Side-chain choices in a nanobody against a phage tail assembly protein

A loop valine, followed in the chain by a proline and a threonine, marks the site considered here on a phage tail assembly protein from Pseudomonadota. Around it lie strand residues and several arginines and lysines. All structures and effects on binding described below come from computation, not experiment.

Target sequence: MNLNDNNDPGVIDVTPKPSSAPNNAAGEVTLDTPVQRGSQTITKVVVRKPRSGELRGTSLSALMQMDVIALTMVLPRVTVPTLTKPEIEALEPSDLAQLGAEMVNFLLPSADRIPASQST

Starting nanobody (VHH): QLQLVESGGGLVQPGGSLRLSCAASGFTISDYEMAWVRQPHGKGLEYIATISDDSDTLWYSDSVKGRFTISRDNAKNTLYLQMNSLKPEDTAMYYCARLTVDDDDELTLYKGQGTQVTVSS

Structure prediction before any mutation:
């Protein structure tokens, strides 16, 4: 029991453990600059695996290069909660890059794939 | 036509639990991102939980994360919200909603008439 051991009453973990850092679900991003929706602030957004049709209007090459126009076109289709194109365009560059990186990880053709002969 | 009918609200003591249901008709909920939003009396709408069309991706606002669980039964075309550890601050009208973003970047939210949840001792 680490209760006050009485010898360290000032031992306070003043470094709050960010609940977002070690427990990210696949695709979850904590925004450095949250998105505002009326009086609500959205601080966390999940990028889900895109389906091929959701990449329409751009190219895999542009997305893999994290082209800003390509990301702006696709991210509204694959963010949960859905972020609109104007909201994506208003993101700080670092937040856009985080969302893009999560989306790109889903585009890697064999990142999590185990060949059928080895999947058991 | 399109219809969302919420049910399961009521009066509950702090710390209690409720399960809300939303029966959808006129469209198939597995084709859409679905959400629960709430509106405390005299305040704006708050998005509290969202489920992707394939149910693989969930999102919760910080105010409810860890206490509320969104789910759906696609065979019954029904969306659910399990609410545990309820607080007086959760008192609101709760709406089931369908979310879409069109190519004109407009977020369209279609919601039902809502079900009242009141958390009071």
């Amino acid at each position: 029991m680490n209760l006050n051991d009485n010898n360290d009453p000032g031992v306070i973990d003043v470094t709050p453990k960010p609940s977002s850092a070690p427990n990210n679900a696949a695709g979850e991003v904590t925004l450095d600059t949250p998105v505002q929706r009326g009086s609500q602030t959205i601080t966390k957004v999940v990028v889900r695996k895109p389906r091929s049709g959701e990449l329409r209007g751009t190219s895999l090459s542009a997305l893999m290069q994290m082209d800003v126009i390509a990301l702006t076109m696709v991210l509204p289709r694959v963010t949960v909660p859905t972020l609109t194109k104007p909201e994506i365009e208003a993101l700080e560059p670092s937040d856009l890059a985080q969302l893009g990186a999560e989306m790109v990880n889903f585009l890697l053709p064999s990142a999590d794939r185990i060949p059928a002969s080895q999947s058991t | 036509q399109l219809q969302l009918v919420e049910s399961g609200g009521g009066l509950v003591q702090p710390g209690g639990s409720l399960r809300l249901s939303c029966a959808a008709s006129g469209f198939t909920i597995s084709d859409y991102e679905m959400a629960w939003v709430r509106q405390p009396h005299g305040k704006g709408l708050e998005y509290i939980a969202t489920i992707s069309d394939d149910s693989d991706t969930l999102w919760y606002s910080d105010s409810v994360k860890g206490r509320f669980t969104i789910s759906r039964d696609n065979a019954k075309n029904t969306l659910y919200l399990q609410m545990n550890s309820l607080k007086p601050e959760d008192t609101a009208m709760y709406y089931c909603a369908r979310l879409t973003v069109d190519d004109d970047d407009e977020l369209t939210l279609y919601k039902g008439q809502g079900t009242q949840v009141t958390v009071s001792s």

Residues are numbered sequentially along each chain, not by an antibody scheme. In the starting model, binder Thr50, Thr57 and Trp59 gather around that valine, target Val80, while binder Glu33 hydrogen-bonds to target Thr82. Every mutation is in the binder, and each variant is made from and compared with the incumbent, the best design so far.

1. W59L with D103Q is expected to reduce affinity. Binder Trp59 rests against target Ile42, Val80 and Pro81 and hydrogen-bonds to the Lys44 backbone, while binder Asp103 forms a salt bridge with target Arg56. Leucine lacks the indole's breadth and its NH donor, and glutamine lacks the charge. Either loss could matter, but the variant cannot be placed reliably on the target.

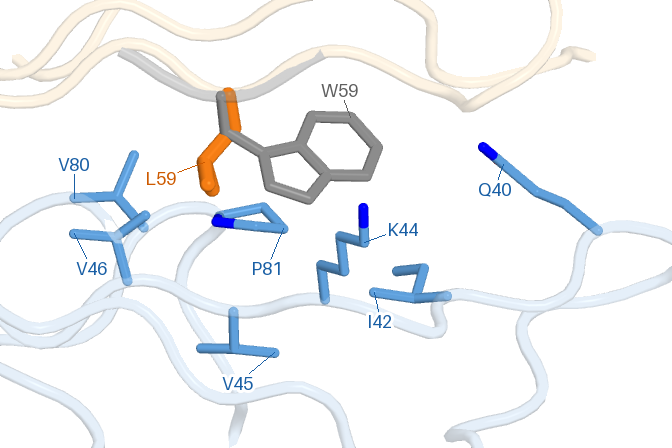
W59L laid onto the earlier pose, with the old side chain gray, the new one orange and target residues, including Ile42, Val80 and Pro81, blue. These views use one predicted model apiece and draw its polar contacts as dashes; the text follows the consensus of the predictions, so the two can differ.

2. For T57D with W59Y, the predicted effect is negative. Binder Thr57 lies against target Val46, Arg48 and Val80, so aspartate would bring charge to a partly nonpolar patch. Tyrosine keeps position 59 aromatic but may not reproduce the hydrogen bond. No dependable pose emerges to distinguish these explanations.

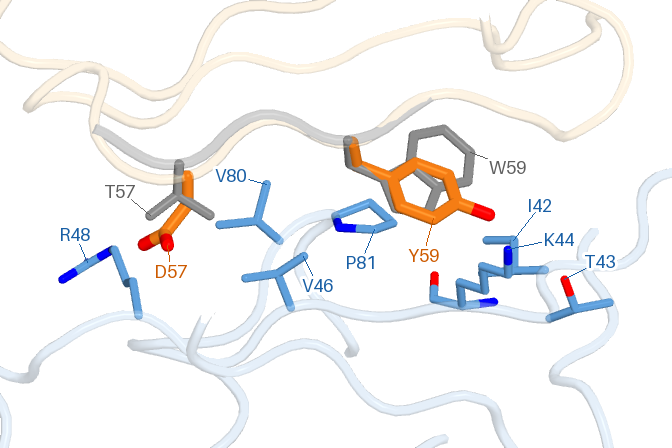
T57D and W59Y on the earlier pose, beside target Lys44, Val46, Arg48 and Val80.

3. The variant carrying only T57D is predicted to bind more weakly, and its placement is uncertain. Aspartate is thus unfavorable even with binder Trp59 intact. Although target Arg48 offers a countercharge, stripping water from a carboxylate beside the valines probably costs more than the pairing returns.

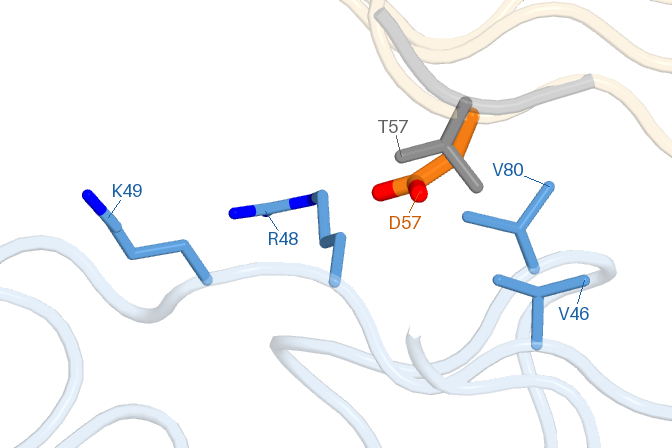
T57D on the earlier pose, near target Val46, Arg48 and Val80.

4. Together, E33S and L107Q are expected to reduce affinity. Binder Glu33 hydrogen-bonds to both the backbone and side chain of target Thr82, and binder Leu107 leans on target Thr84. Serine is probably too short to keep those bonds, and glutamine makes a nonpolar contact polar. The new contacts are uncertain, and neither mutation can be singled out.

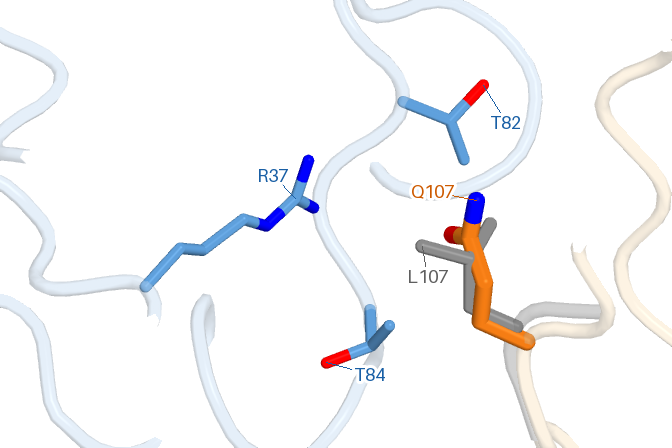
L107Q on the earlier pose, with target Arg37, Thr82 and Thr84.

5. The predicted effect of W59Y with L107I is negative. Isoleucine moves the side-chain branch point near target Thr84, while tyrosine offers target Val80 and Pro81 a smaller ring. Both tyrosine variants lack a reliable pose, which casts suspicion on position 59 without isolating it.

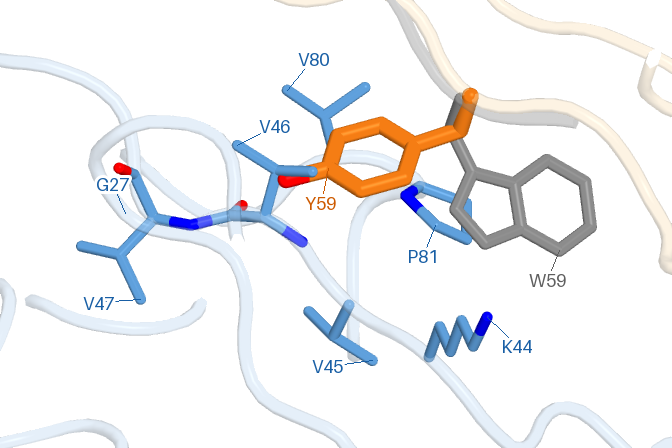
W59Y on the earlier pose, facing target Lys44, Val80 and Pro81.

6. T50V with V101I is expected to enhance affinity greatly. Valine replaces the hydroxyl of binder Thr50 with a methyl group and touches target Pro81 as well as Val80. Binder Ile101 keeps its predecessor's contact with target Thr82. A better nonpolar match to this loop is a plausible reason, though the credit belongs to the pair. This variant becomes the incumbent.

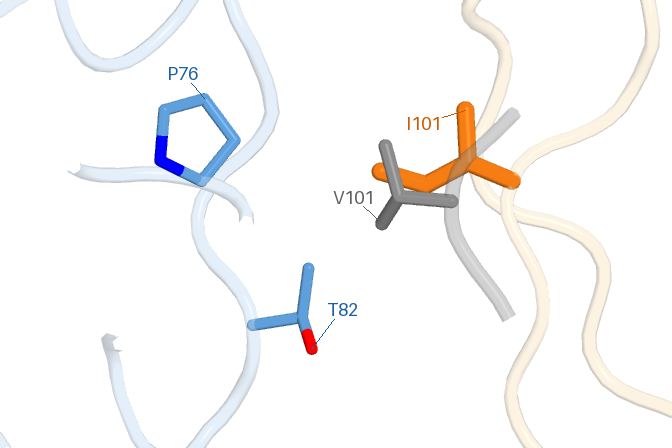
V101I beside target Pro76 and Thr82.

7. With E33H, the nanobody is predicted to bind far more weakly. Histidine is shorter than glutamate and mostly neutral, so it probably cannot replace the carboxylate's hydrogen bonds to target Thr82. The model finds no convincing placement for it.

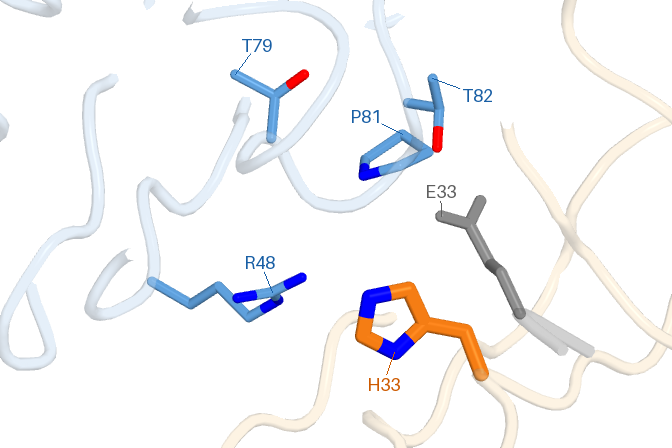
E33H near target Thr79, Pro81 and Thr82.

8. T100D with E106D has a negative predicted effect. Neither binder position makes a lasting contact with the target before or after mutation, so the contacts do not explain the result.

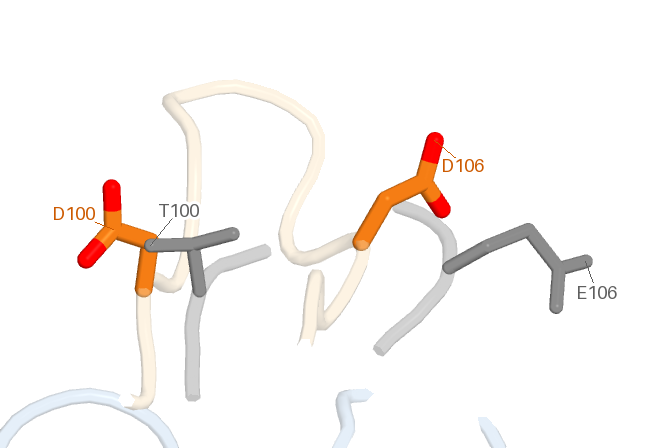
T100D and E106D, with no target residue close enough to draw.

9. S52W is expected to reduce affinity sharply. Binder Ser52 only grazes target Arg48 and Val80, whereas tryptophan presses on Arg48. Binder Asp103 regains its bridge to target Arg56, but binder Glu33, Tyr47 and Val50 lose contact with the target's Thr82 backbone, Gln40 and Pro81, respectively. The bulky ring may keep the nanobody from seating well.

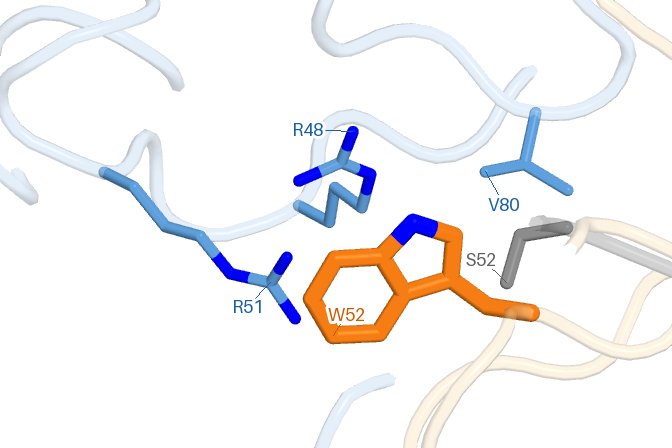
S52W among target Arg48, Arg51 and Val80.

10. For D53N with W59F, the predicted effect is strongly negative. Asparagine removes the charge that pairs binder Asp53 with target Arg51, and a phenylalanine ring has no donor for the target's Lys44 backbone. Both mutations look conservative, yet each deletes a specific polar feature, and the variant has no trustworthy pose.

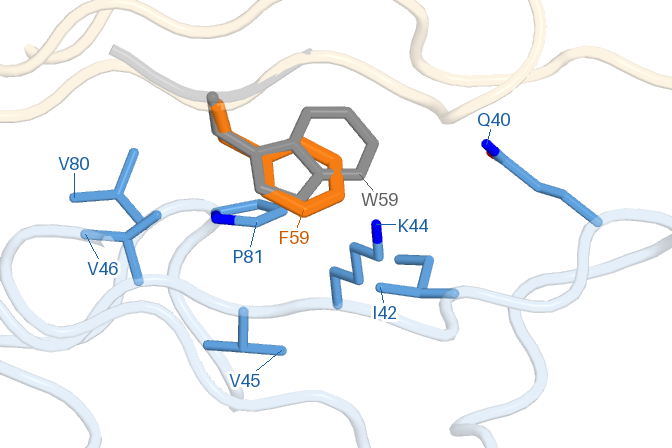
W59F on the earlier pose, against target Lys44, Val80 and Pro81.

11. The variant with S52F and L107F is predicted to bind much more weakly. Glancing contacts become firmer, with binder Phe52 on target Arg48 and Arg51 and binder Phe107 on target Thr82. However, the pose shifts and the contacts lost in variant 9 disappear again. A large ring at position 52 is the shared feature and the likelier cause.

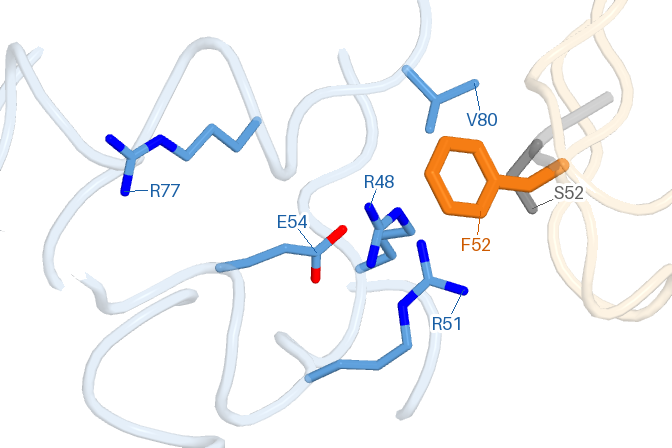
S52F near target Arg48, Arg51 and Val80.

12. L107H leaves predicted affinity essentially unchanged. Leucine only brushes target Arg37, Thr82 and Thr84, while histidine settles against both threonines in a shifted pose. The contacts lost in variants 9 and 11 are lost here too, so their absence alone seems insufficient to explain those results. The incumbent keeps Leu107.

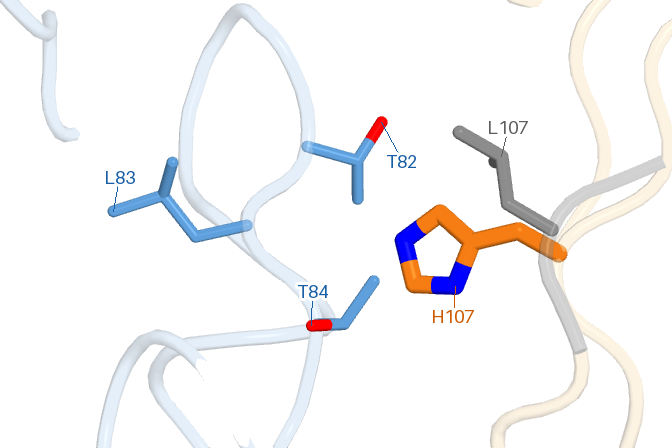
L107H with the old binder laid onto the new pose, beside target Thr82, Leu83 and Thr84.

13. T57A has a positive predicted effect. Alanine largely withdraws from target Val46, Arg48 and Val80. Meanwhile binder Trp59 gains contact with target Ile42 and binder Ile101 with target Pro76, although binder Tyr47 no longer rests on target Gln40. Given the aspartate result, a small, uncharged side chain may let neighboring residues settle better. Ala57 joins the incumbent.

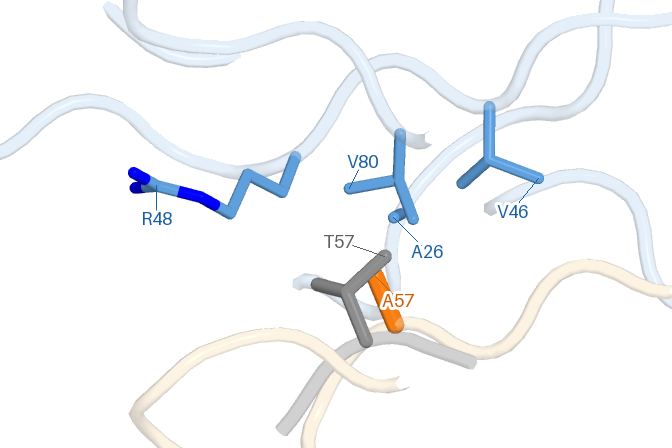
T57A opposite target Val46, Arg48 and Val80.

14. E33R is expected to reduce affinity severely. Arginine puts a long, positive hydrogen-bond donor where glutamate accepts bonds from target Thr82, and no reliable pose results. As with histidine, the likely problem is loss of the carboxylate.

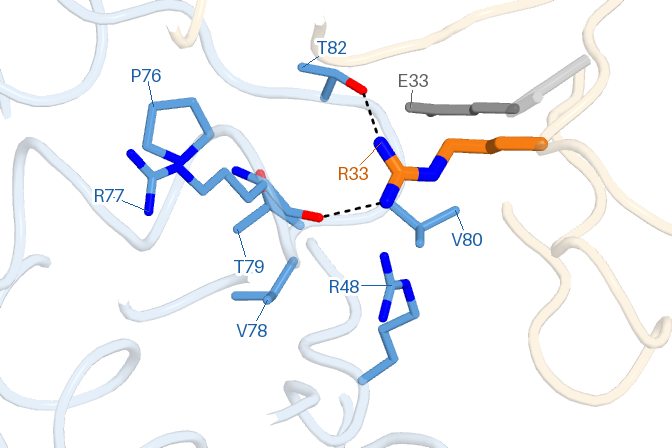
E33R near target Arg48, Arg77 and Thr82.

15. With V50I and I101V, the nanobody is predicted to bind far more weakly. Binder position 50 still touches target Val80 and Pro81, and position 101 still touches target Pro76 and Thr82, but binder Asp62 loses its hydrogen bond to target Thr43. Crowding at 50 or a looser fit at 101 could contribute, though the contacts hardly explain so large a change.

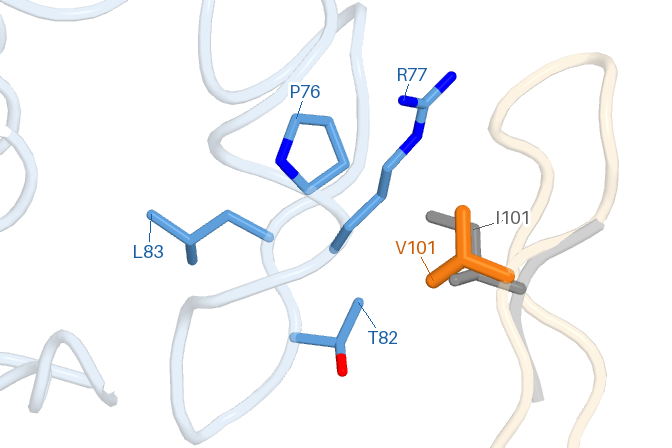
I101V beside target Pro76 and Thr82.

16. D105E is expected to enhance affinity. Binder Asp105 lies against target Lys85, whereas the longer glutamate only skims Thr84, Lys85 and Pro86. The benefit appears indirect, since neighboring binder Asp104 now meets target Pro76 and forms a salt bridge with Arg77. Binder Tyr47 again rests on target Gln40, while binder Ile101 leaves Pro76. Glu105 is carried forward.

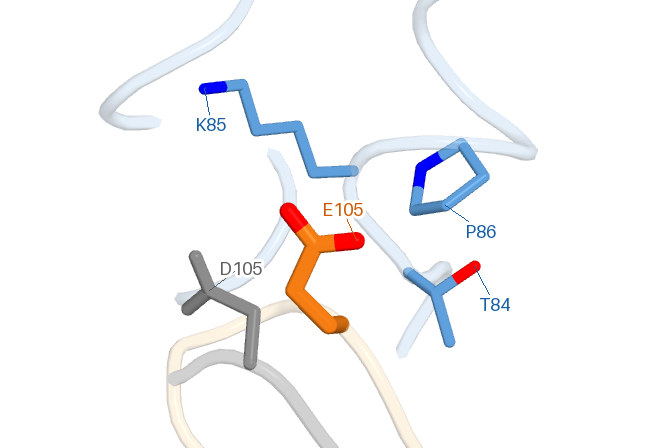
D105E with the old binder laid onto the new pose, near target Thr84, Lys85 and Pro86.

17. The predicted effect of W59A is strongly negative. Removing the indole takes away both its cover over target Val80 and Pro81 and its hydrogen bond to the Lys44 backbone, and the nanobody's placement becomes uncertain. This single mutation isolates the importance of binder Trp59, which the incumbent retains.

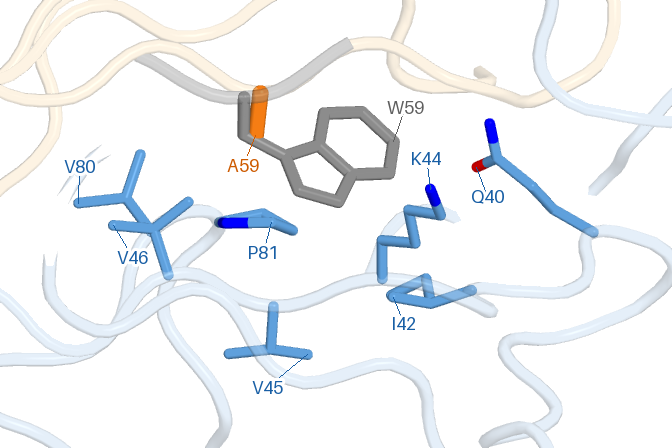
W59A facing target Ile42, Lys44, Val80 and Pro81.

The best design of the series is variant 16, which carries T50V, T57A, V101I and D105E. Its interface is modelled with confidence, and it is predicted to bind far more tightly than the start.

Final sequence: QLQLVESGGGLVQPGGSLRLSCAASGFTISDYEMAWVRQPHGKGLEYIAVISDDSDALWYSDSVKGRFTISRDNAKNTLYLQMNSLKPEDTAMYYCARLTIDDDEELTLYKGQGTQVTVSS

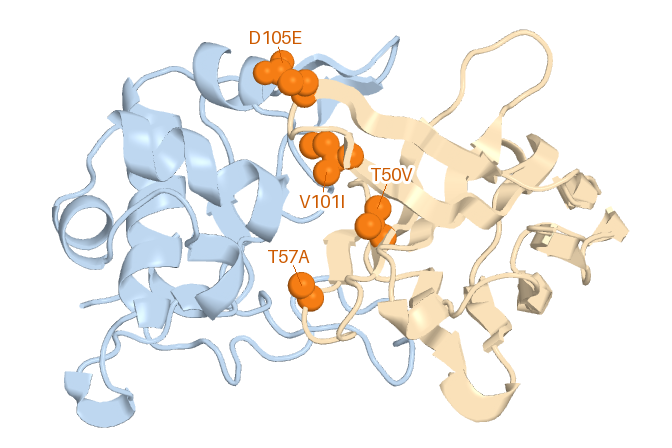
The final complex, with the target pale blue, the binder pale orange and side chains that differ from the start as orange spheres.

The predictions favor a binder that holds the target's Val80 to Thr82 loop with both nonpolar contact and hydrogen bonds. That means tryptophan at binder position 59, glutamate at 33, and valine at 50 together with isoleucine at 101. They also favor alanine at 57 and glutamate at 105, the latter perhaps because it helps binder Asp104 reach target Arg77. Position 107 accepts leucine or histidine. In the model, binder Tyr47 adds contact with target Arg37 and Gln40, and binder Asp53, Asp62 and Lys65 pair with target Arg51, Lys44 and Glu28, respectively, though no variant tests these alone. The predictions argue against shrinking Trp59, replacing the carboxylate at 33, placing aspartate at 57 or putting a large aromatic ring at 52.